# Shaping a minibinder interface against an anti-sigma factor antagonist

The target is an anti-sigma factor antagonist from Actinomycetota.

Target sequence: MELSLQTRTVADNTVLEVGGEIDVYTAPRLRERLLELIAEGERRLLVDLAGVEFLDSTGLGVLVGVQRLLGAQGGHLGLVCRQERILKVFRITGLDRFFDMHFSVEEAAAAISDDDMASPDGEEPGSRAGPTAEDAPEAPGS

Starting binder sequence: PSPMERIIERLLERLKKYDPVTADFLRNLYDFAKASPAGPRAPAYNMIRGDVERYLAREEAAAQ

Modelled complex:
């Protein structure tokens, strides 16, 4: 079965849309594509599994490895999955508690945006991460 | 290590001889399951073992 991989951007997330079967024959291509995105500097990745028809332990292993690598670089990996039989694979293995899982890209992007506003680098919308503000121990009255 | 962990580690070593890339992917999942102090190990171990056994049977049949 052929693997389909397409990339798009949603609200500062790079979304990898995956279709087909993730198994021993296709998992290497999935891994390579995710590693390429990370090497290009993408720090917030969403893997959209909505088009995935089959997922085995090799695919799970790829995703575990990518989450560990991305997390080590201060990034974030989210998964999007609606299919009950695929979700059960994550639940049975306990990986549903390891991954940030959502039912839609829109939900994942909205949730990550909220964290980004309260979190590391989404503080300034004017793209002014000025060291002057960090430099002064100011009590910012506002 | 548990008896199941010994089985899986031997299976992963055998698979590595035929398909080291796939063995590495399964190692990632195995390492996660082994490191999970409160997680359910048995379902992950069963899944890994079944997949490795299936892949080995395929590879060994092809090699005769």
């Amino acid at each position: 079965m052929e693997l389909s991989l397409q990339t798009r951007t949603v609200a500062d997330n790079t979304v990898l849309e995956v279709g087909g079967e993730i198994d021993v024959y296709t998992a290497p291509r999935l891994r390579e594509r995710l590693l390429e995105l990370i090497a290009e500097g993408e720090r917030r990745l969403l893997v959209d599994l909505a088009g995935v028809e089959f997922l085995d332990s090799t695919g799970l292993g790829v995703l575990v490895g990518v989450q560990r690598l991305l997390g080590a670089q201060g990034g974030h990996l989210g998964l999007v999955c609606r299919q009950e039989r695929i979700l059960k694979v994550f639940r049975i293995t306990g990986l549903d508690r390891f991954f940030d899982m959502h039912f839609s890209v829109e939900e994942a992007a909205a949730a990550i945006s909220d964290d980004d506003m309260a979190s590391p680098d989404g503080e300034e919308p004017g793209s002014r991460a000025g060291p002057t503000a960090e430099d002064a121990p100011e009590a910012p009255g506002s | 290590p548990s008896p199941m962990e010994r089985i899986i580690e031997r299976l992963l070593e055998r698979l590595k001889k035929y398909d080291p890339v796939t063995a590495d992917f399964l190692r990632n999942l195995y390492d996660f399951a082994k490191a999970s102090p409160a997680g359910p190990r048995a379902p992950a171990y069963n899944m890994i073992r079944g997949d490795v056994e299936r892949y080995l049977a395929r590879e060994e049949a092809a090699a005769q």

However plausible they look, the structures and binding effects described here are computed, not measured.

## Polar contacts at target Ser57 and Gly61

The first candidate changes binder Asn28 to Val and Asp51 to Asn, and it scores far below the start, which remains the running best. Asn28 originally hydrogen-bonds to the backbone of target Gly61, and Asp51 to target Ser57. The candidate has no reliable bound structure. Valine's side chain cannot hydrogen-bond, but either replacement could be responsible.

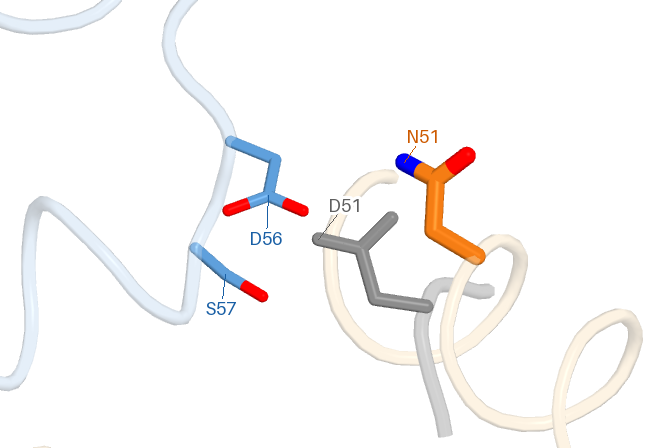
Binder Asp51 to Asn is overlaid on the earlier pose, with the old side chain gray, the new one orange, and target Asp56 and Ser57 blue. These views use one predicted model apiece and draw its polar contacts as dashes; the text follows the consensus of the predictions, so the two can differ.

With binder Asp51 to Glu alone, predicted affinity falls steeply. The binder's placement becomes uncertain. Both residues share the negative charge of nearby target Asp56, so the likelier problem is length: an extra methylene may spoil the hydrogen bonds to target Ser57.

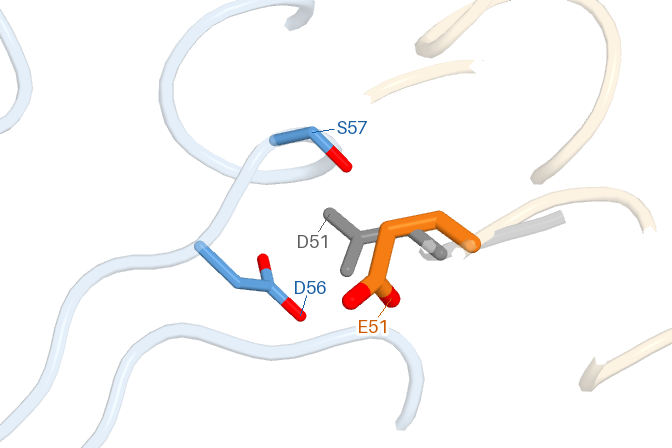
Binder Asp51 to Glu appears with target Asp56 and Ser57.

Pairing Asn28 to Ser with Ala44 to Gln gives a much poorer predicted binder. No dependable complex emerges. Serine may be too short to reach target Gly61, or glutamine may fit badly where alanine meets target Thr93.

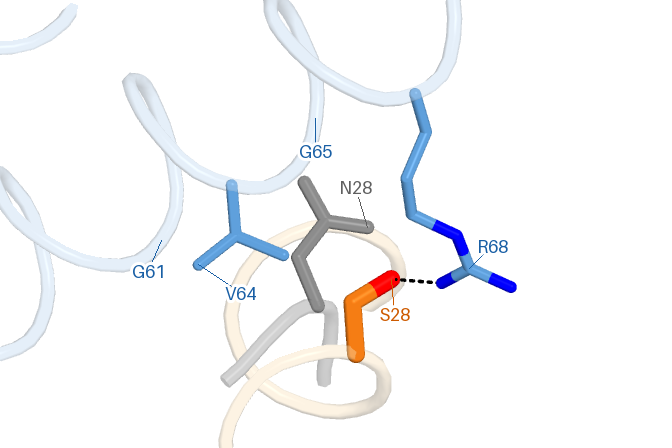
Binder Asn28 to Ser appears with target Gly61, Val64, Gly65 and Arg68.

## Nonpolar surfaces at target Val24, Leu95 and Phe98

Changing binder Thr22 to Tyr makes predicted affinity decrease sharply. Tyrosine keeps the contact with target Val24 and adds target Thr58, but binder Tyr55 loses both its own contact with Thr58 and its hydrogen bond to target Asp56. The large ring seems to gain ground at a neighbour's expense.

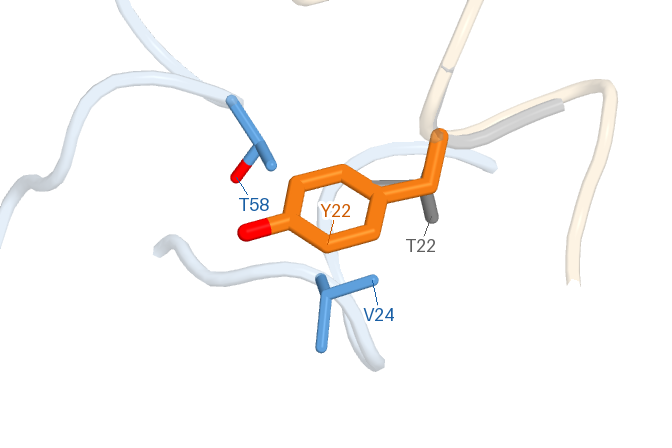
Binder Thr22 to Tyr appears with target Val24 and Thr58.

The candidate carrying Phe32 to Arg scores far below the running best. Phenylalanine rests against target Leu95 and Phe98, whereas the arginine version cannot be placed reliably. A charged group is probably costly to bury on this oily patch.

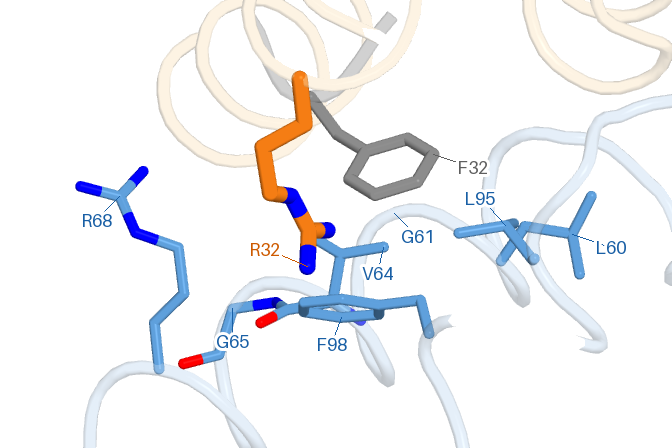
Binder Phe32 to Arg is overlaid on the earlier pose, with target Val64, Arg68, Leu95 and Phe98.

When binder Phe32 to Leu accompanies Asp51 to Ser, predicted affinity again falls a long way. The bound arrangement is unclear. Leucine is nonpolar but offers less surface than a ring, and serine may miss the bonds to target Ser57. Their effects cannot be separated.

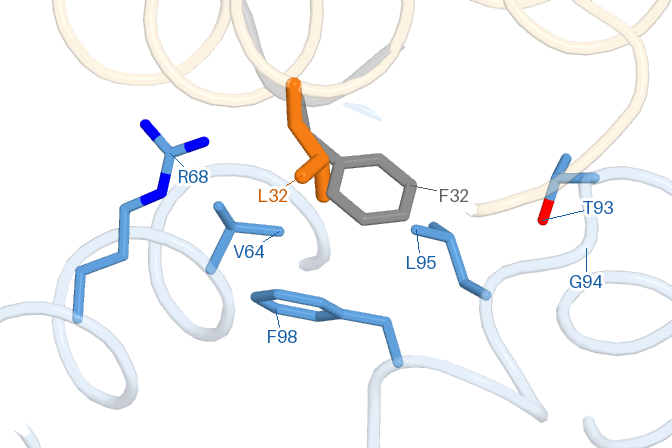
Binder Phe32 to Leu appears with target Val64, Gly94, Leu95 and Phe98.

## Around target Ser57 and Tyr25

Combining Leu26 to Ser with Arg58 to Trp yields a poorer predicted binder. Serine only grazes target Ser57 and Thr58, where leucine sits snugly. Tryptophan still lies against target Tyr25 but lacks arginine's hydrogen bond to it. Either loss could matter.

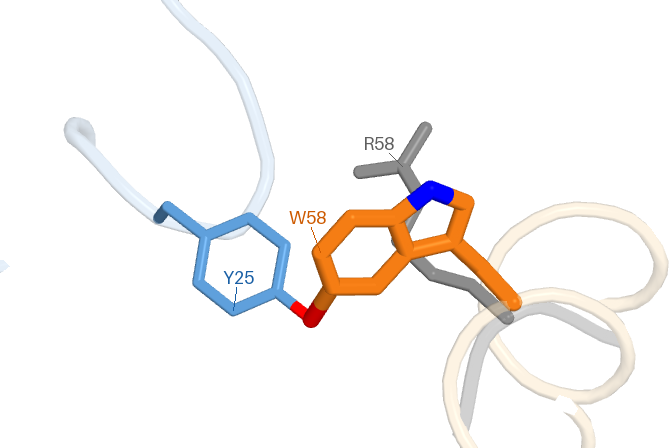
Binder Arg58 to Trp appears with target Tyr25, the old binder overlaid on the new pose.

Next come binder Ala44 to Thr and Asp51 to Asn, and predicted affinity decreases greatly. There is no trustworthy structure to interpret. Asparagine should ease repulsion from target Asp56, yet both candidates containing it fare badly, hinting that aspartate's bonds to target Ser57 outweigh that repulsion. Neither tests asparagine alone.

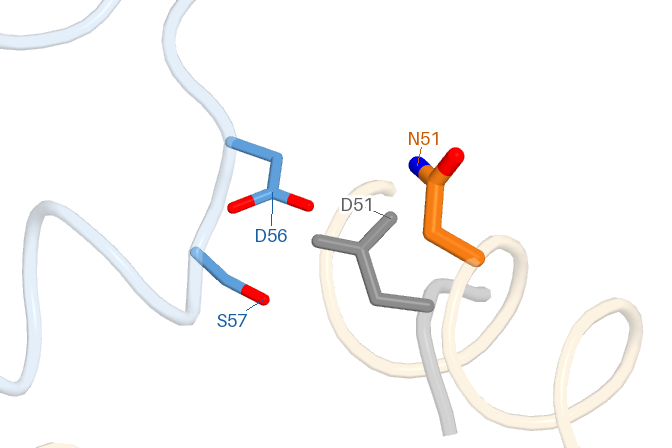
Binder Asp51 to Asn is overlaid on the earlier pose, with target Asp56 and Ser57.

The single replacement Met47 to Gln scores below the running best, still the starting binder. Methionine leans on target Ser57, while glutamine meets target Thr93 instead. A polar amide may fill this space less well than a flexible nonpolar chain.

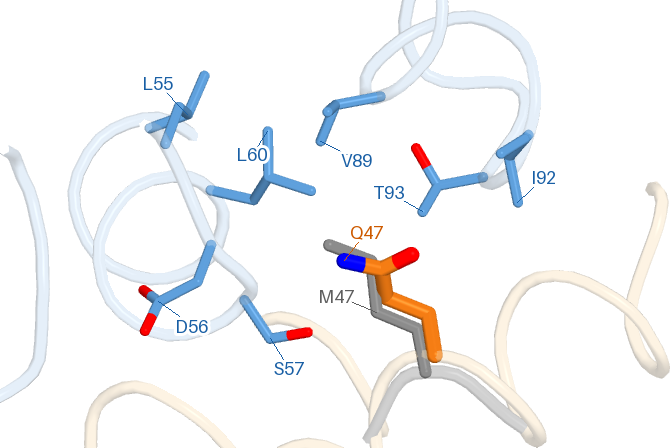
Binder Met47 to Gln appears with target Ser57, Leu60, Ile92 and Thr93.

## The flanks at target Thr93, Arg31 and Tyr25

With binder Phe25 to Tyr and Pro43 to Tyr, predicted affinity rises, and this candidate becomes the running best. Binder Tyr25 keeps most of the old ring's contacts, trading target Thr58 for Gly61. Binder Tyr43 reaches target Thr93 as well as Ile92.

Nearby residues adjust: binder Pro40 now meets target Thr93 as binder Ala44 draws away, and binder Tyr55 gains contact with target Tyr25 but loses its hydrogen bond to target Asp56. Broader coverage around Thr93 may explain the gain, though neither replacement is tested alone.

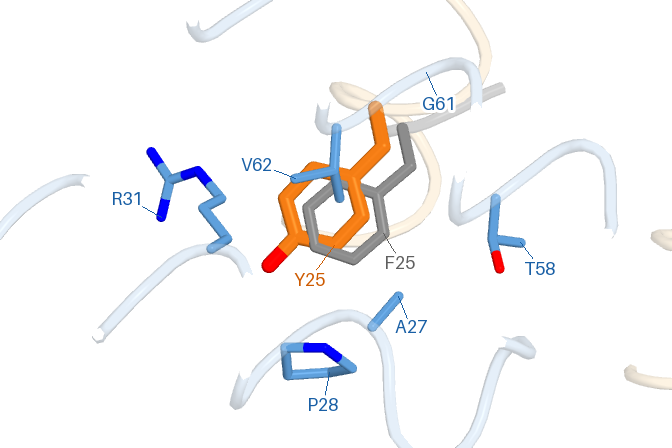
Binder Phe25 to Tyr appears with target Ala27, Pro28, Arg31, Thr58, Gly61 and Val62.

On this new background, Phe32 to Trp makes a poorer predicted binder. Tryptophan retains target Gly94, Leu95 and Phe98 and adds Thr93, so the contacts do not explain the decline. Touching more residues need not mean a better fit.

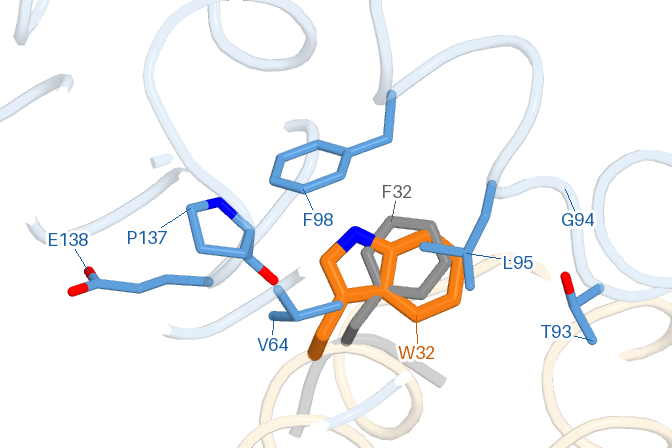
Binder Phe32 to Trp appears with target Thr93, Gly94, Leu95 and Phe98.

Changing binder Arg58 to Val leaves predicted affinity about the same, and the running best stands. Valine gives up the hydrogen bond and most of the contact with target Tyr25, suggesting that arginine contributes little here.

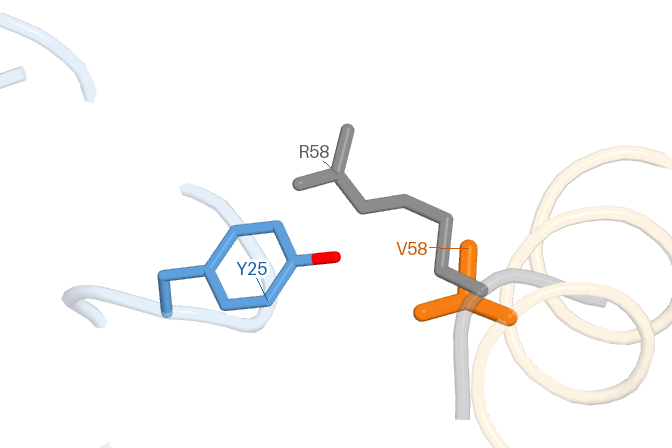
Binder Arg58 to Val appears with target Tyr25.

After binder Ala44 to Ile, predicted affinity increases, and the replacement joins the running best. Alanine scarcely reaches target Thr93 in this background, whereas isoleucine settles against it. The larger nonpolar side chain probably fills a gap.

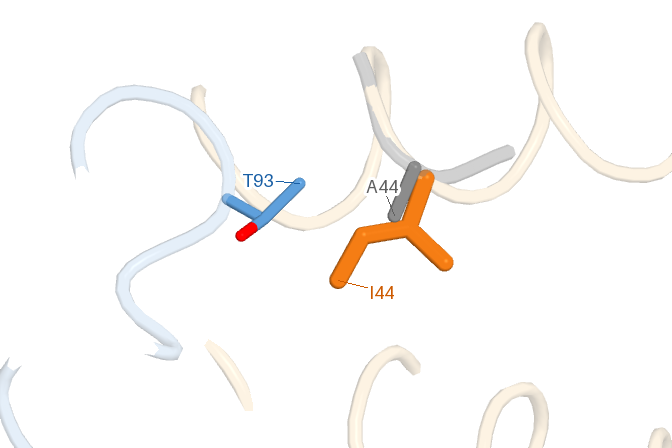
Binder Ala44 to Ile appears with target Thr93.

## The face of the binder's second helix

A candidate with Tyr25 to Asp and Leu26 to Gln scores far below the running best. Beforehand, binder Tyr25 covers target Arg31, Gly61, Val62 and Gly65, and binder Leu26 covers target Ser57 and Thr58. Afterwards, no convincing complex is modelled. Making both neighbours strongly polar may remove too much nonpolar surface.

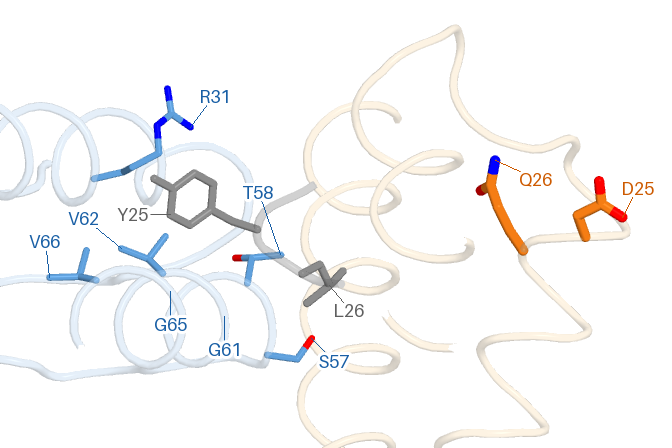
Binder Tyr25 to Asp and Leu26 to Gln are overlaid on the earlier pose, with target Arg31, Ser57, Thr58 and Val62.

Binder Thr22 to Val together with Phe32 to Arg makes predicted affinity fall heavily. The old contacts, with target Thr58 and the Leu95 patch respectively, give way to an uncertain placement. Arginine alone has a similar effect earlier, so this says little about valine.

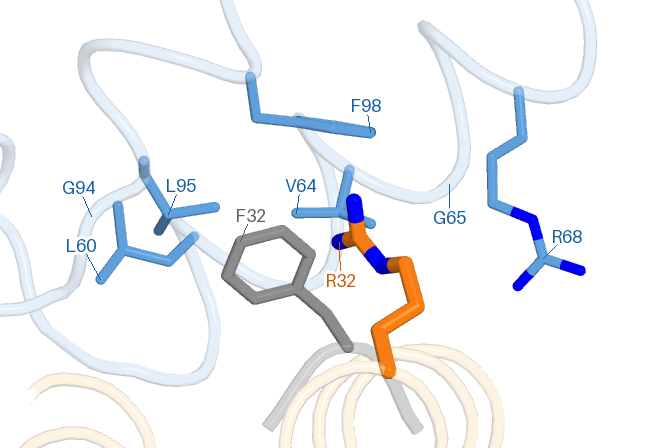
Binder Phe32 to Arg is overlaid on the earlier pose, with target Gly94, Leu95 and Phe98.

Changing Val21 to Glu and Arg58 to Met produces a poorer predicted binder. Valine touches target Arg31, but glutamate finds no lasting partner despite its complementary charge. Binder position 58 only brushes target Tyr25 before and after, so position 21 is the likelier cause.

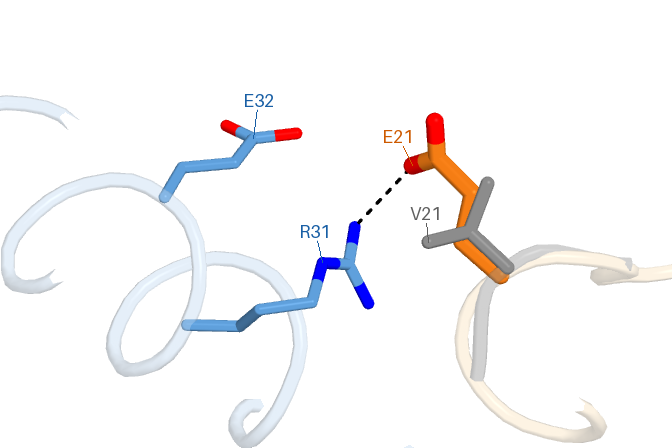
Binder Val21 to Glu appears with target Arg31 and Glu32, the old binder overlaid on the new pose.

With binder Tyr25 to Asp and Asn46 to Asp, the candidate scores about level with the running best and is not kept. Asp25 loses target Gly65 but forms a salt bridge with target Arg31, which may compensate. Position 46 makes no persistent target contact either way. Asp25 thus seems tolerable with Leu26 beside it.

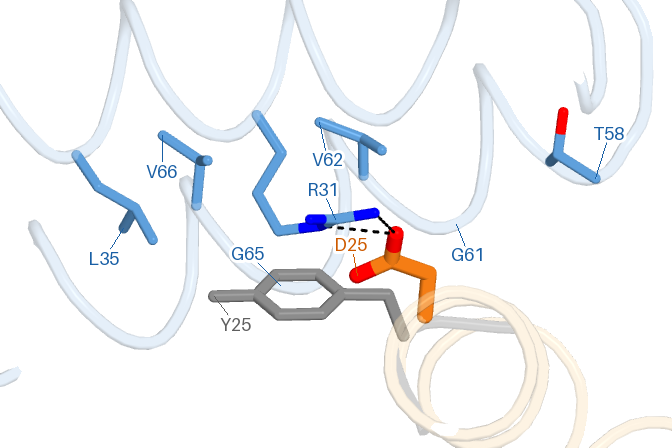
Binder Tyr25 to Asp appears with target Arg31, Gly61, Val62 and Gly65.

For binder Leu26 to Lys plus Arg58 to Asn, predicted affinity decreases steeply. Lysine hydrogen-bonds to target Ser57 and Thr58, but binder Tyr25 slips off target Gly65, while position 58 stays marginal. The new bonds may not repay the cost of bringing a charge into the interface.

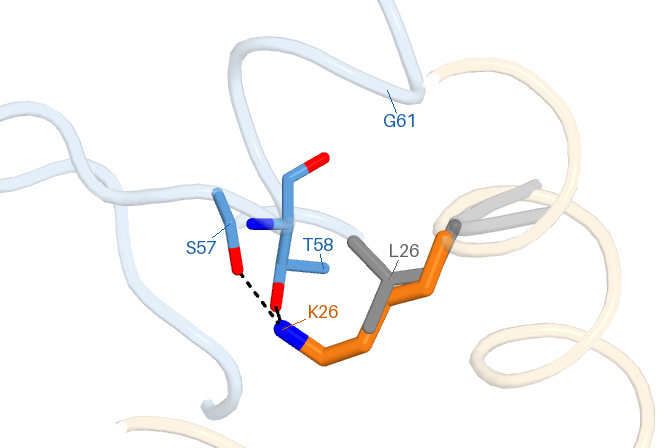
Binder Leu26 to Lys appears with target Ser57, Thr58 and Gly61.

Pairing Tyr25 to Thr with Leu26 to Gln gives a better predicted binder and a new running best. Threonine fits against target Thr58, Gly61 and Val62, and uncharged glutamine hydrogen-bonds to target Ser57 and Thr58. Binder Asn28 also regains its bond to the backbone of target Gly61, perhaps because a smaller residue at 25 lets the helix settle. The same glutamine fares badly beside Asp25, so its value appears to depend on its neighbour.

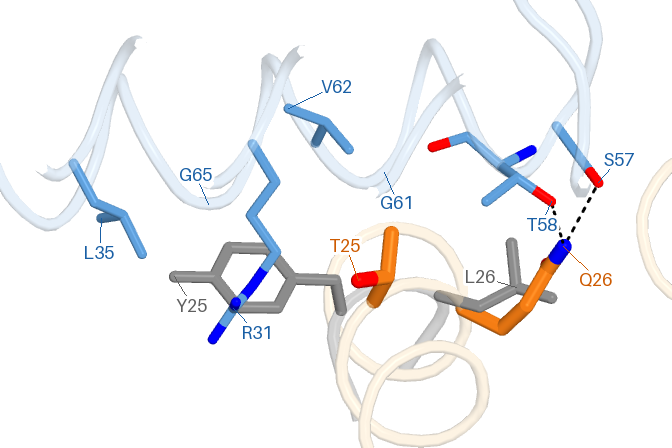
Binder Tyr25 to Thr and Leu26 to Gln appear with target Ser57, Thr58, Gly61 and Val62.

## The whole interface

This last candidate is the best overall and scores far above the start. It carries Phe25 to Thr, Leu26 to Gln, Pro43 to Tyr and Ala44 to Ile, and its interface is modelled with confidence.

Final binder sequence: PSPMERIIERLLERLKKYDPVTADTQRNLYDFAKASPAGPRAYIYNMIRGDVERYLAREEAAAQ

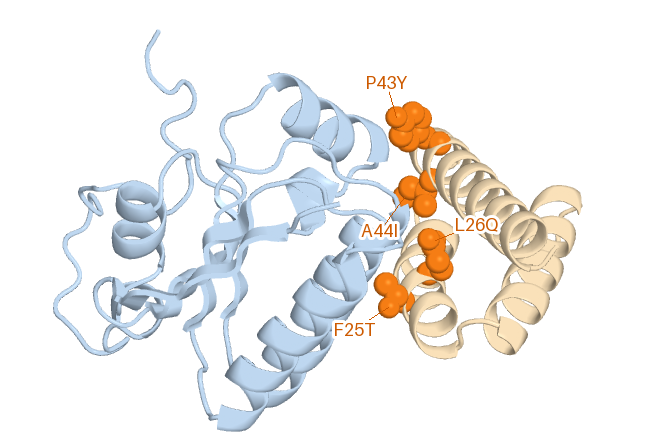
The final complex shows the target in pale blue, the binder in pale orange, and side chains that differ from the start as orange spheres.

The predictions favor a hydrogen-bonded centre: binder Asp51 at target Ser57, binder Asn28 at the target Gly61 backbone, and binder Gln26, paired with Thr25, at target Ser57 and Thr58.

Around that centre they favor well-fitted nonpolar and aromatic side chains. Binder Phe32 suits target Leu95 and Phe98, binder Met47 lies by target Ser57 and Leu60, and binder Val21 meets target Arg31. The bulk of binder Tyr43 and Ile44 covers the target's Ile92 and Thr93 patch, with only isoleucine's benefit shown in isolation. Binder position 58 appears less demanding.

In the binder, the predictions argue against lengthening Asp51, placing arginine or tryptophan at 32, tyrosine at 22 or glutamine at 47, and combining Asp25 with Gln26. Lysine at 26 and glutamate at 21 also look unfavorable, though each is seen only alongside another replacement.